# Shaping a nanobody against a Secretin/TonB short N-terminal domain-containing protein

Our target is the Secretin/TonB short N-terminal domain-containing protein from a Deltaproteobacteria bacterium.

Here is its sequence: MLPLALLTTFLAAPPSKTVSLELVDAPITHALTLIAEVGDLQLVMGDDVKGTVTVSLVDVAWEDAFNAVLLTHGLVAVPVGELTVVKPAS

And here is the starting nanobody: QVQLQESGGGLVQAGDSLRLSCAASGRTDSINFMGWFRQAPGKEREFVAASGRFSIYADSVKGRFTISRNNAKNTVYLQMNSLKPEDTAVYYCVALTSELNPSRKGYISPMYWGQGTQVTVSS

Computed backbone of the complex, before any changes:
Amino acid sequence: MLPLALLTTFLAAPPSKTVSLELVDAPITHALTLIAEVGDLQLVMGDDVKGTVTVSLVDVAWEDAFNAVLLTHGLVAVPVGELTVVKPAS
Amino acid sequence: QVQLQESGGGLVQAGDSLRLSCAASGRTDSINFMGWFRQAPGKEREFVAASGRFSIYADSVKGRFTISRNNAKNTVYLQMNSLKPEDTAVYYCVALTSELNPSRKGYISPMYWGQGTQVTVSS
């Protein structure tokens, strides 16, 4: 029987990569693309993803940054195969 | 997966304050952000504020509204001060969850919505 400590080590997730960004009135597609590169996502966005974002982030987990931009613009991310498709909610 | 229940809406006068609450239940351990959208009659829904590891505010409410969160209760609060007739809307609680595909190539960020609570600010 393997020791419990060894099984716990195999289940540990790696730490999230961080992102630092300073953007002023930048297109949200630009912001999402920069953050997605840190998260190693293959990103696809339609023409209906519009707007601008102003952010000042220092050493933020890339998931938090990505989700903040999605949320503030009423967007969701859905998987299509290995792609991450960003589209408006509803 | 996640259920949201708003409370605290009502009818107030311009210049008054209100505090909205939203409690999350269900699979709350994956909630990344909780916050609020609003929809005025004849207008599209717009973002108001959200709380996660940091807080975000729409420009139209910055300095007047304050968002706070009790993680132990999975509850978010919106303190609305100096209310204006323009703040009249149905306020919806939202929760954004974050789930990574094991391959890290597919990303899922479902958004869950409450039923809404009416805020009416009369002049």

Every structure and binding effect we discuss is predicted by computer, and none is measured at the bench.

## The CDR side chains facing the target helix

We begin with F33→D + R53→K + Y107→R, numbering sequentially along each chain, and this mutant is predicted to be severely damaging. In the starting nanobody, F33 of CDR1 lies against the target helix carrying D64, N67, A68 and L71. R53 of CDR2 forms a salt bridge with target D64, and Y107 of CDR3 nestles against target L41, W62 and F66. The mutant has no reliable pose, plausibly because charges replace rings on largely nonpolar surfaces.

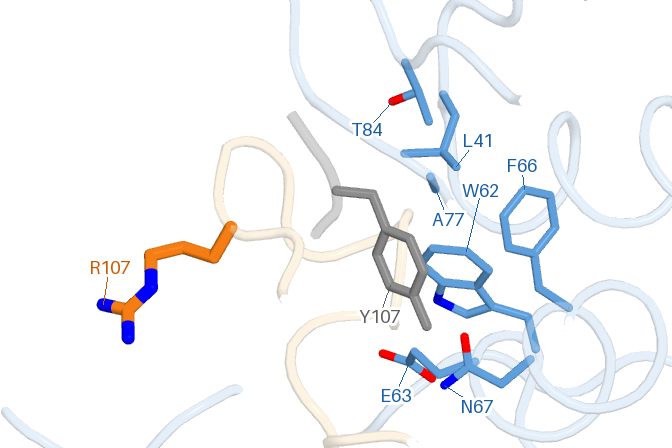
Y107→R is overlaid on the earlier pose near target L41, W62 and F66, with the old side chain gray, the new one orange and target residues blue. Only one of the repeated predictions is pictured each time, with dashes for its possible hydrogen bonds; some don't hold up in repeat predictions, and the text doesn't count them.

Next comes A50→W + F54→M + Y107→W, which is predicted to destabilize the complex greatly. Originally, A50 of CDR2 touches target L71, and nearby F54 covers target V60 and A68. Now no convincing pose emerges. The tryptophans may be too bulky, but we cannot separate the mutations.

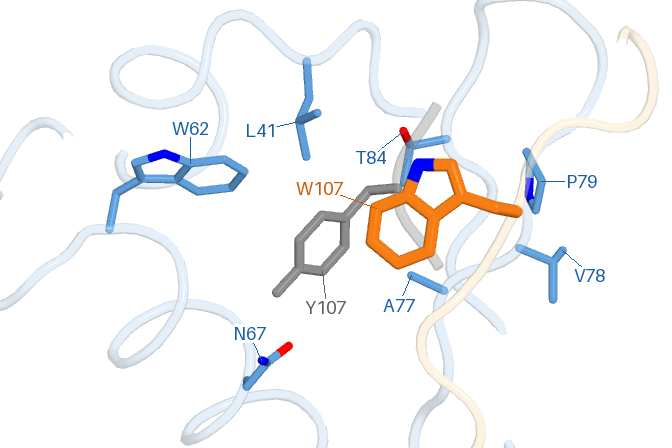
Y107→W is laid onto the earlier pose beside target L41, W62 and P79.

What about F54→P alone? It is predicted to be highly damaging, and the nanobody can no longer be placed with confidence. Proline removes the ring from target V60 and A68 and may also distort CDR2. The starting design remains the current lead.

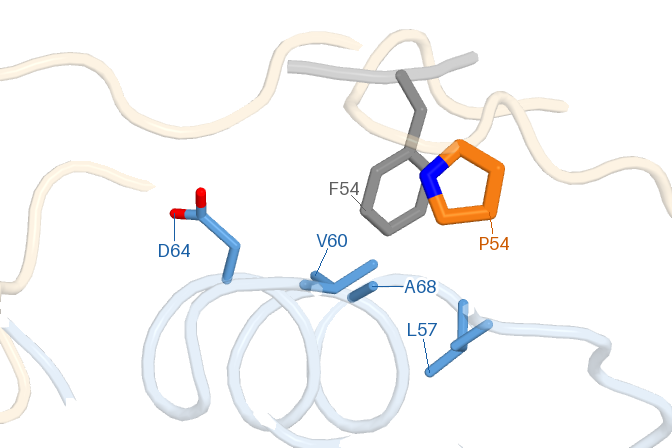
F54→P appears with target L57, V60, D64 and A68.

## CDR3 along the target strand

P110→L is predicted to stabilize the complex substantially. The proline has no steady partner, while leucine just brushes target V76 and V78. Elsewhere, binder F54 gains contact with target D64, and binder M111 with target G74. Leucine touches so little that the benefit may come from freeing the CDR3 backbone. We carry this mutation forward.

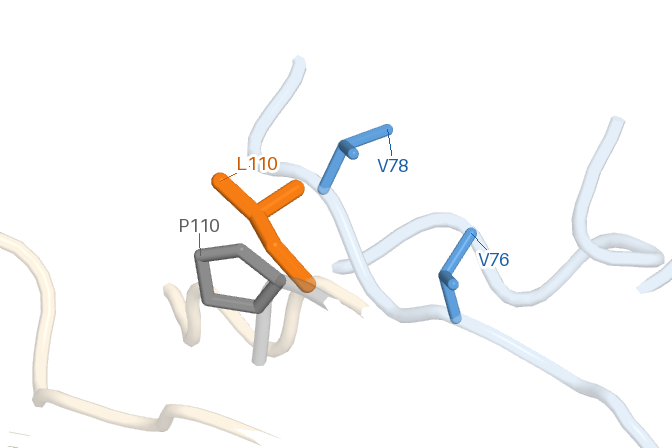
P110→L is shown beside target V76 and V78.

One position back, S109→A is predicted to be strongly advantageous. Both residues make a backbone-to-backbone hydrogen bond with target A77, and alanine actually loses the serine's packing there. The contacts do not explain the gain, though shedding a partly buried hydroxyl could help. The current lead now has A109 and L110.

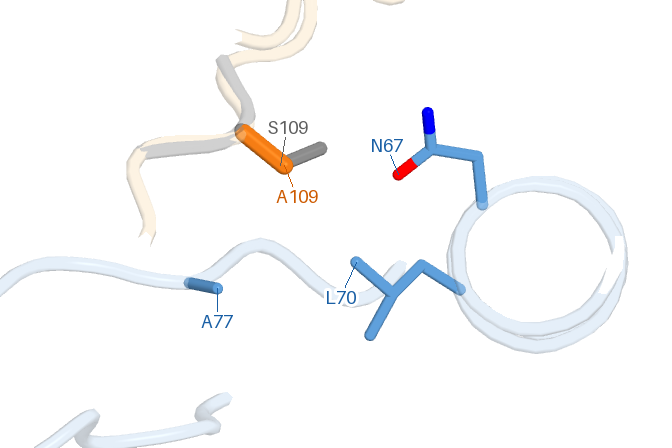
S109→A sits among target N67, L70 and A77.

## The helix face and its flanks

Back in CDR1, F33→A is predicted to destabilize the complex markedly. The ring spans target N67, A68 and L71, whereas alanine scarcely reaches L71. Binder V94 picks up contact with that leucine, but binder N32 loses its hydrogen bond to target D64. A methyl group seems too small to cover this face.

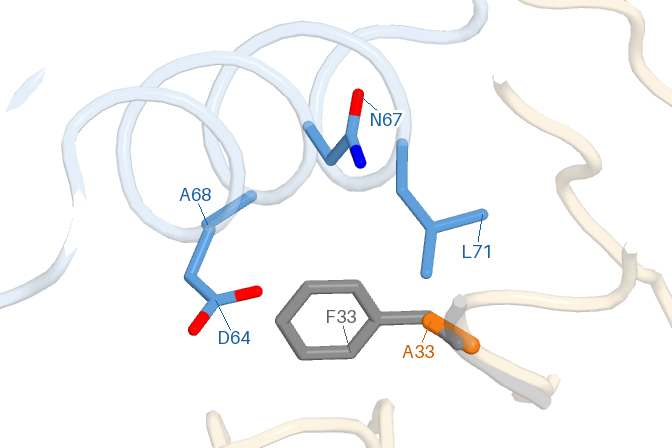
F33→A faces target D64, N67, A68 and L71.

In CDR3, L100→Y is predicted to be tolerated, with no clear gain. Leucine rests on target W62. Tyrosine keeps that contact, reaches target L41 and hydrogen-bonds to the backbone of target G39. Meanwhile, binder Y107 loses its packing against target N67, perhaps offsetting the additions. We keep leucine in the current lead.

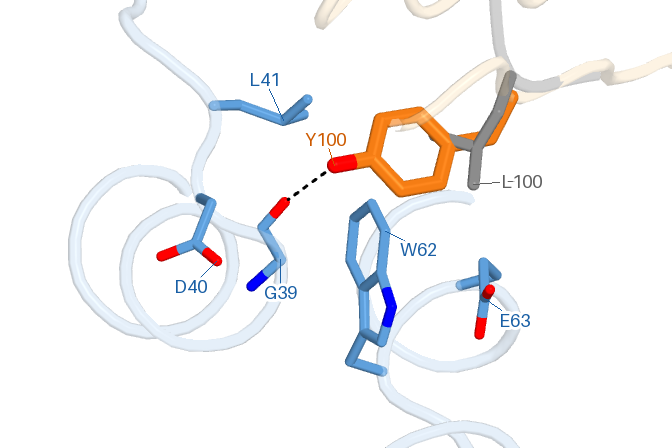
L100→Y is drawn with target G39, L41 and W62.

Now take L96→F + Y107→F + L110→E, all in CDR3, a combination predicted to be neutral. F96 adds target L70 to the leucine's contacts with N67 and L71. F107 stays against target L41, W62 and F66 but gives up the hydrogen bond to N67, and E110 only grazes target V76. Binder N32 also loses its hydrogen bonds to the helix. Gains and losses may cancel, and the current lead stands.

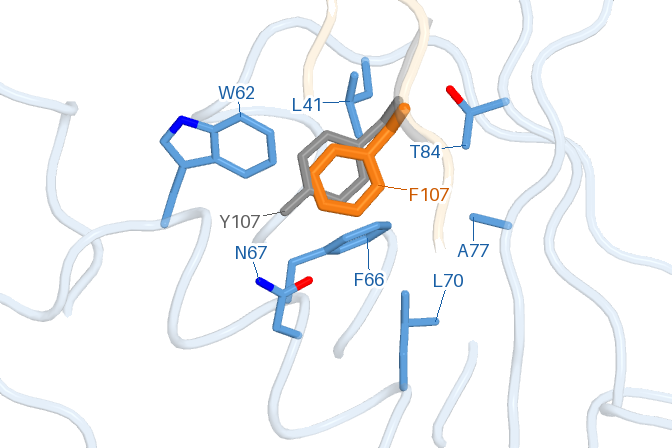
Y107→F is surrounded by target L41, W62, F66 and N67.

I108→V is predicted to leave stability essentially unchanged. Either side chain leans on target P79, so the extra carbon of isoleucine appears dispensable. Valine is not adopted.

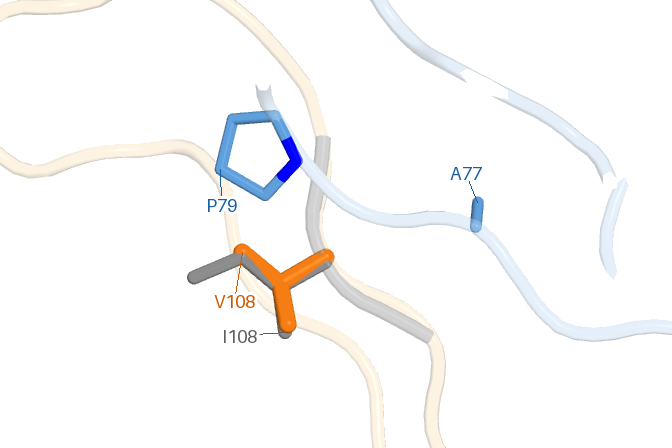
I108→V lies next to target A77 and P79.

With I56→E + S98→F + N101→P, the prediction is severe destabilization. In the current lead, I56 of CDR2 meets target A68 and T72, S98 hydrogen-bonds to target N67, and N101 has no steady partner. The mutant docks differently, with E56 at target T29 and H30, F98 at target L34 and V38, and P101 still unengaged. These new contacts seem a poor substitute for the original site.

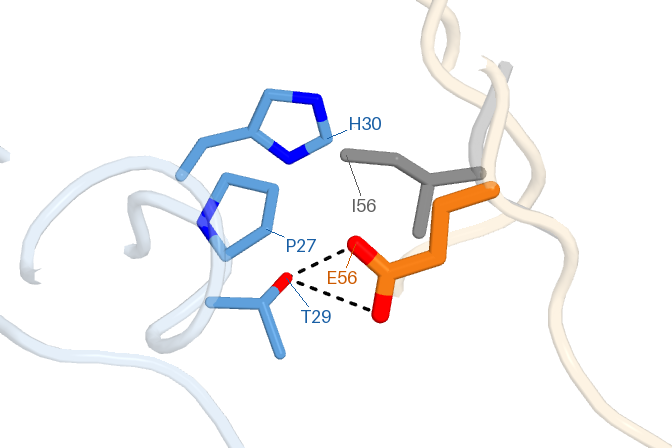
I56→E is seen near target P27, T29 and H30, with the old binder laid onto the new pose.

## Around target D64 and L71

The mutant R53→K + V94→R + M111→D is predicted to be very damaging. Beforehand, binder R53 pairs with target D64, while at the base of CDR3, V94 skims target L71 and M111 covers L71, G74 and A89 of the target. Afterwards there is no dependable pose. Charges beside that nonpolar patch are a plausible cause, though none is tested alone.

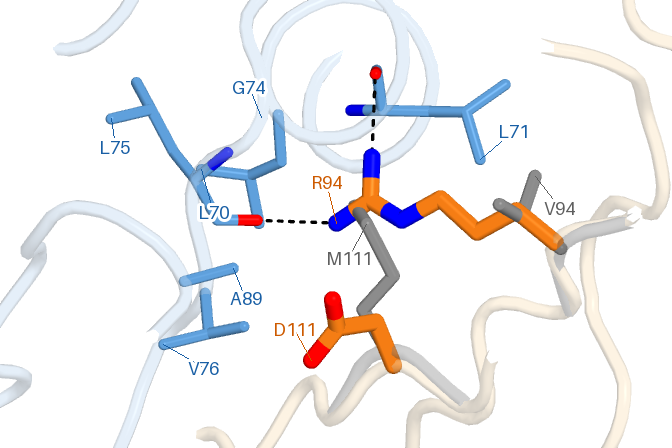
M111→D and V94→R are shown with target L70, L71, G74 and V76.

For R53→S + L100→Y + M111→I, the combined effect is predicted to be advantageous. S53 replaces the salt bridge to target D64 with a hydrogen bond. Y100 again reaches beyond target W62 to G39 and L41. I111 keeps target L71 and G74 and trades A89 for V76, a natural partner for a branched hydrocarbon. Since L100→Y alone is neutral, the gain probably involves the other mutations or their combination. This mutant becomes the current lead.

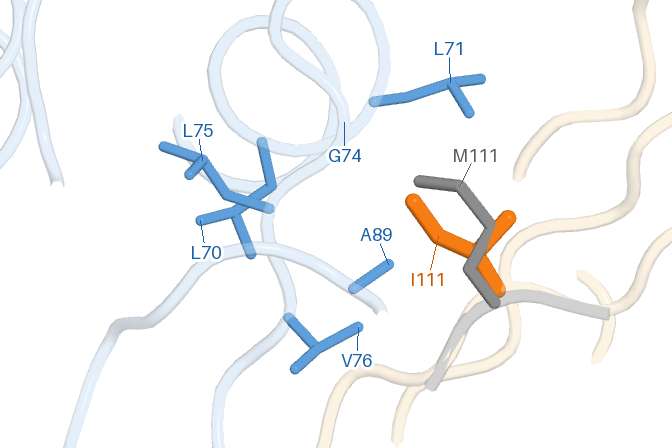
M111→I appears among target L71, G74, V76 and A89.

## CDR3 around target W62 and N67

F54→S + L96→F + Y107→A is predicted to destabilize the complex sharply. In the current lead, F54 contacts target L57, V60, D64 and A68, L96 contacts target N67 and L71, and Y107 occupies the patch around target W62. The mutant finds no trustworthy pose. F96 has already appeared in a neutral mutant, so suspicion falls on the loss of the rings at 54 and 107.

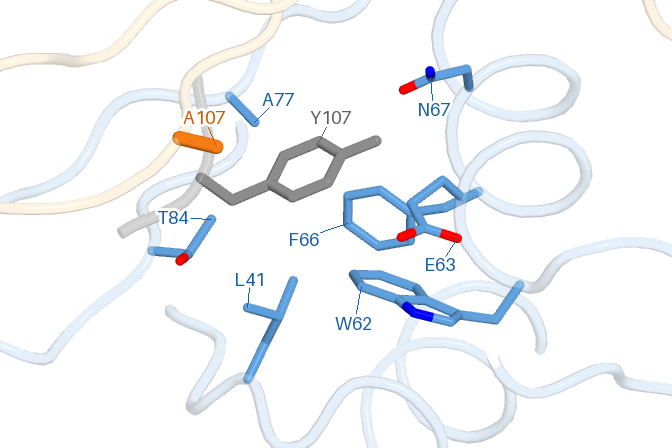
Y107→A is overlaid on the earlier pose by target L41, W62 and F66.

Then we have Y100→V, predicted to be tolerated. Valine gives up the tyrosine's contacts with target G39, L41 and W62. Binder Y107, however, regains packing against target E63 and N67 and a backbone hydrogen bond to target T84, suggesting that these binder positions compensate for each other. Y100 stays.

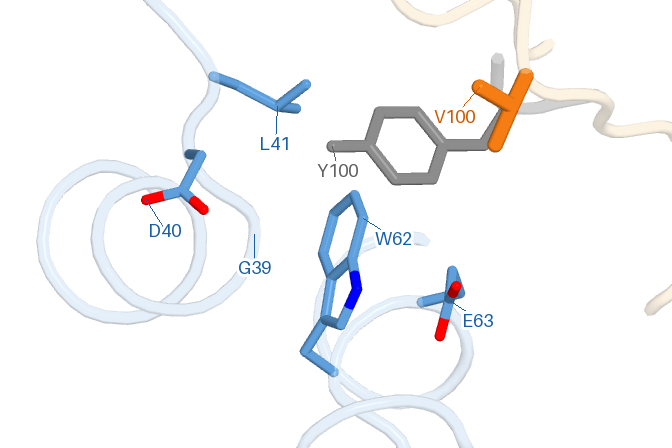
Y100→V is pictured with target G39, L41 and W62.

Nearby, S98→P is predicted to do considerable damage. Serine hydrogen-bonds to target N67, which proline hardly touches. Binder Y100 also lets go of target G39 and L41, and binder F33 of target L71, although binder K105 and Y107 gain contacts. Proline probably reshapes the loop as well as removing the bond.

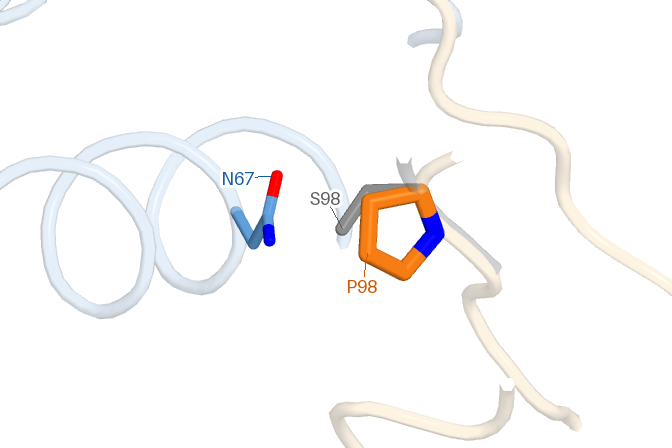
S98→P is shown opposite target N67.

K105→L is predicted to make little difference. Lysine only flanks target D40, L41, E82 and T84, and leucine lies just as loosely by target P79 and G81. This looks like a peripheral position, and the current lead keeps its lysine.

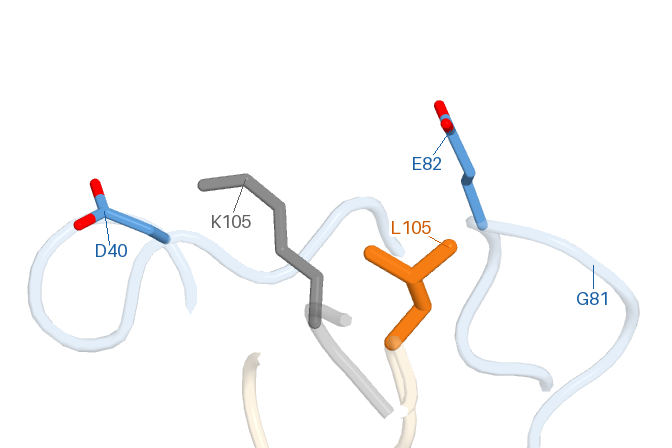
K105→L is drawn near target D40, G81 and E82.

## The CDR2 contacts

Now consider F54→L, which is predicted to be strongly destabilizing. Phenylalanine spreads across target L57, V60, D64 and A68, but with leucine the pose becomes uncertain. Taken with the proline mutant, this suggests that nonpolar character is insufficient and that the ring's size or flatness matters.

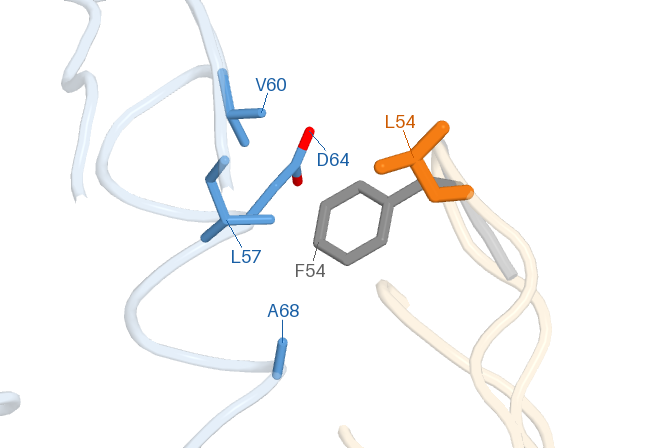
F54→L is laid onto the earlier pose against target L57, V60, D64 and A68.

Next door, S53→R is predicted to be severely damaging. Serine hydrogen-bonds to target D64, and restoring arginine leaves no reliable pose. Yet arginine forms a salt bridge there in earlier leads. The contacts do not explain this, and the effect may depend on the accompanying Y100 and I111 of the binder.

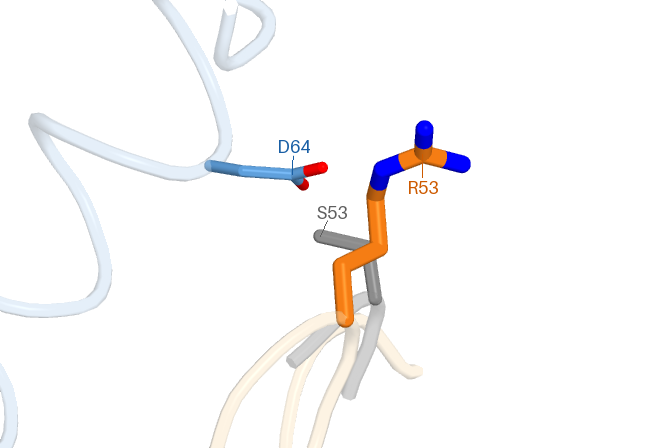
S53→R appears beside target D64.

## The patch at target L41 and F66

Y107→L is predicted to be tolerated, without displacing the current lead. Leucine retains target L41 and F66 while losing the tyrosine's contact with W62 and its hydrogen bond to N67. As the earlier phenylalanine also suggests, nonpolar filling seems to matter more here than the hydroxyl.

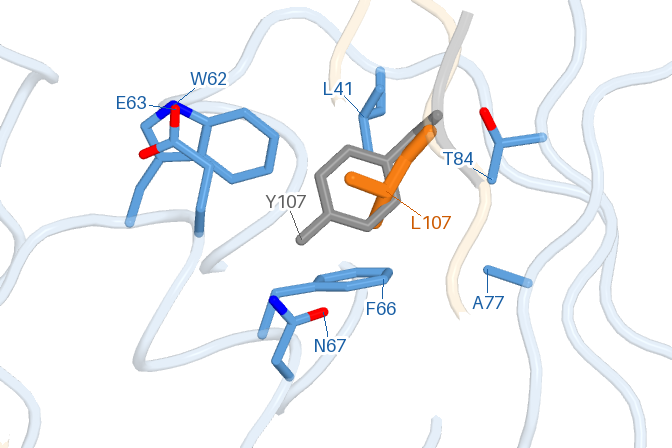
Y107→L sits among target L41, W62, F66 and N67.

## The interface as a whole

The best design overall carries R53→S + L100→Y + S109→A + P110→L + M111→I, and it is predicted to form a far more stable complex than the starting nanobody.

Here is its sequence: QVQLQESGGGLVQAGDSLRLSCAASGRTDSINFMGWFRQAPGKEREFVAASGSFSIYADSVKGRFTISRNNAKNTVYLQMNSLKPEDTAVYYCVALTSEYNPSRKGYIALIYWGQGTQVTVSS

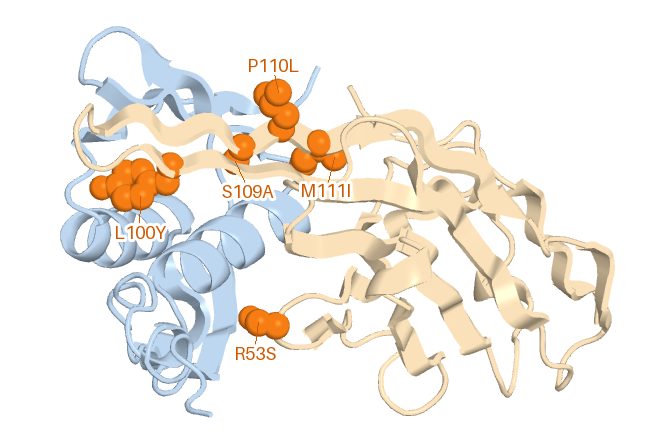
The whole final complex shows the target in pale blue and the binder in pale orange, with side chains that differ from the start as orange spheres.

So what does this target want? The predictions favor broad nonpolar coverage of its helix, with aromatic rings at binder positions 33 and 54, supported by I56, L96 and I111. They favor a sizeable hydrophobic residue at binder position 107 against target L41 and F66, where tyrosine or leucine serves. In the best design, small polar residues, N32, S53 and S98, supply hydrogen bonds to target D64 and N67.

Along the target strand, the predictions favor alanine at binder position 109, whose backbone pairs with target A77, followed by leucine in place of proline. Binder positions 100, 105 and 108 leave some freedom. The predictions argue against shrinking F33 or F54, placing proline at 54 or 98, and returning arginine to 53 in the best design. Less certainly, since the evidence comes from combined mutations, they also discourage charges on the nonpolar patches around target L71 and F66.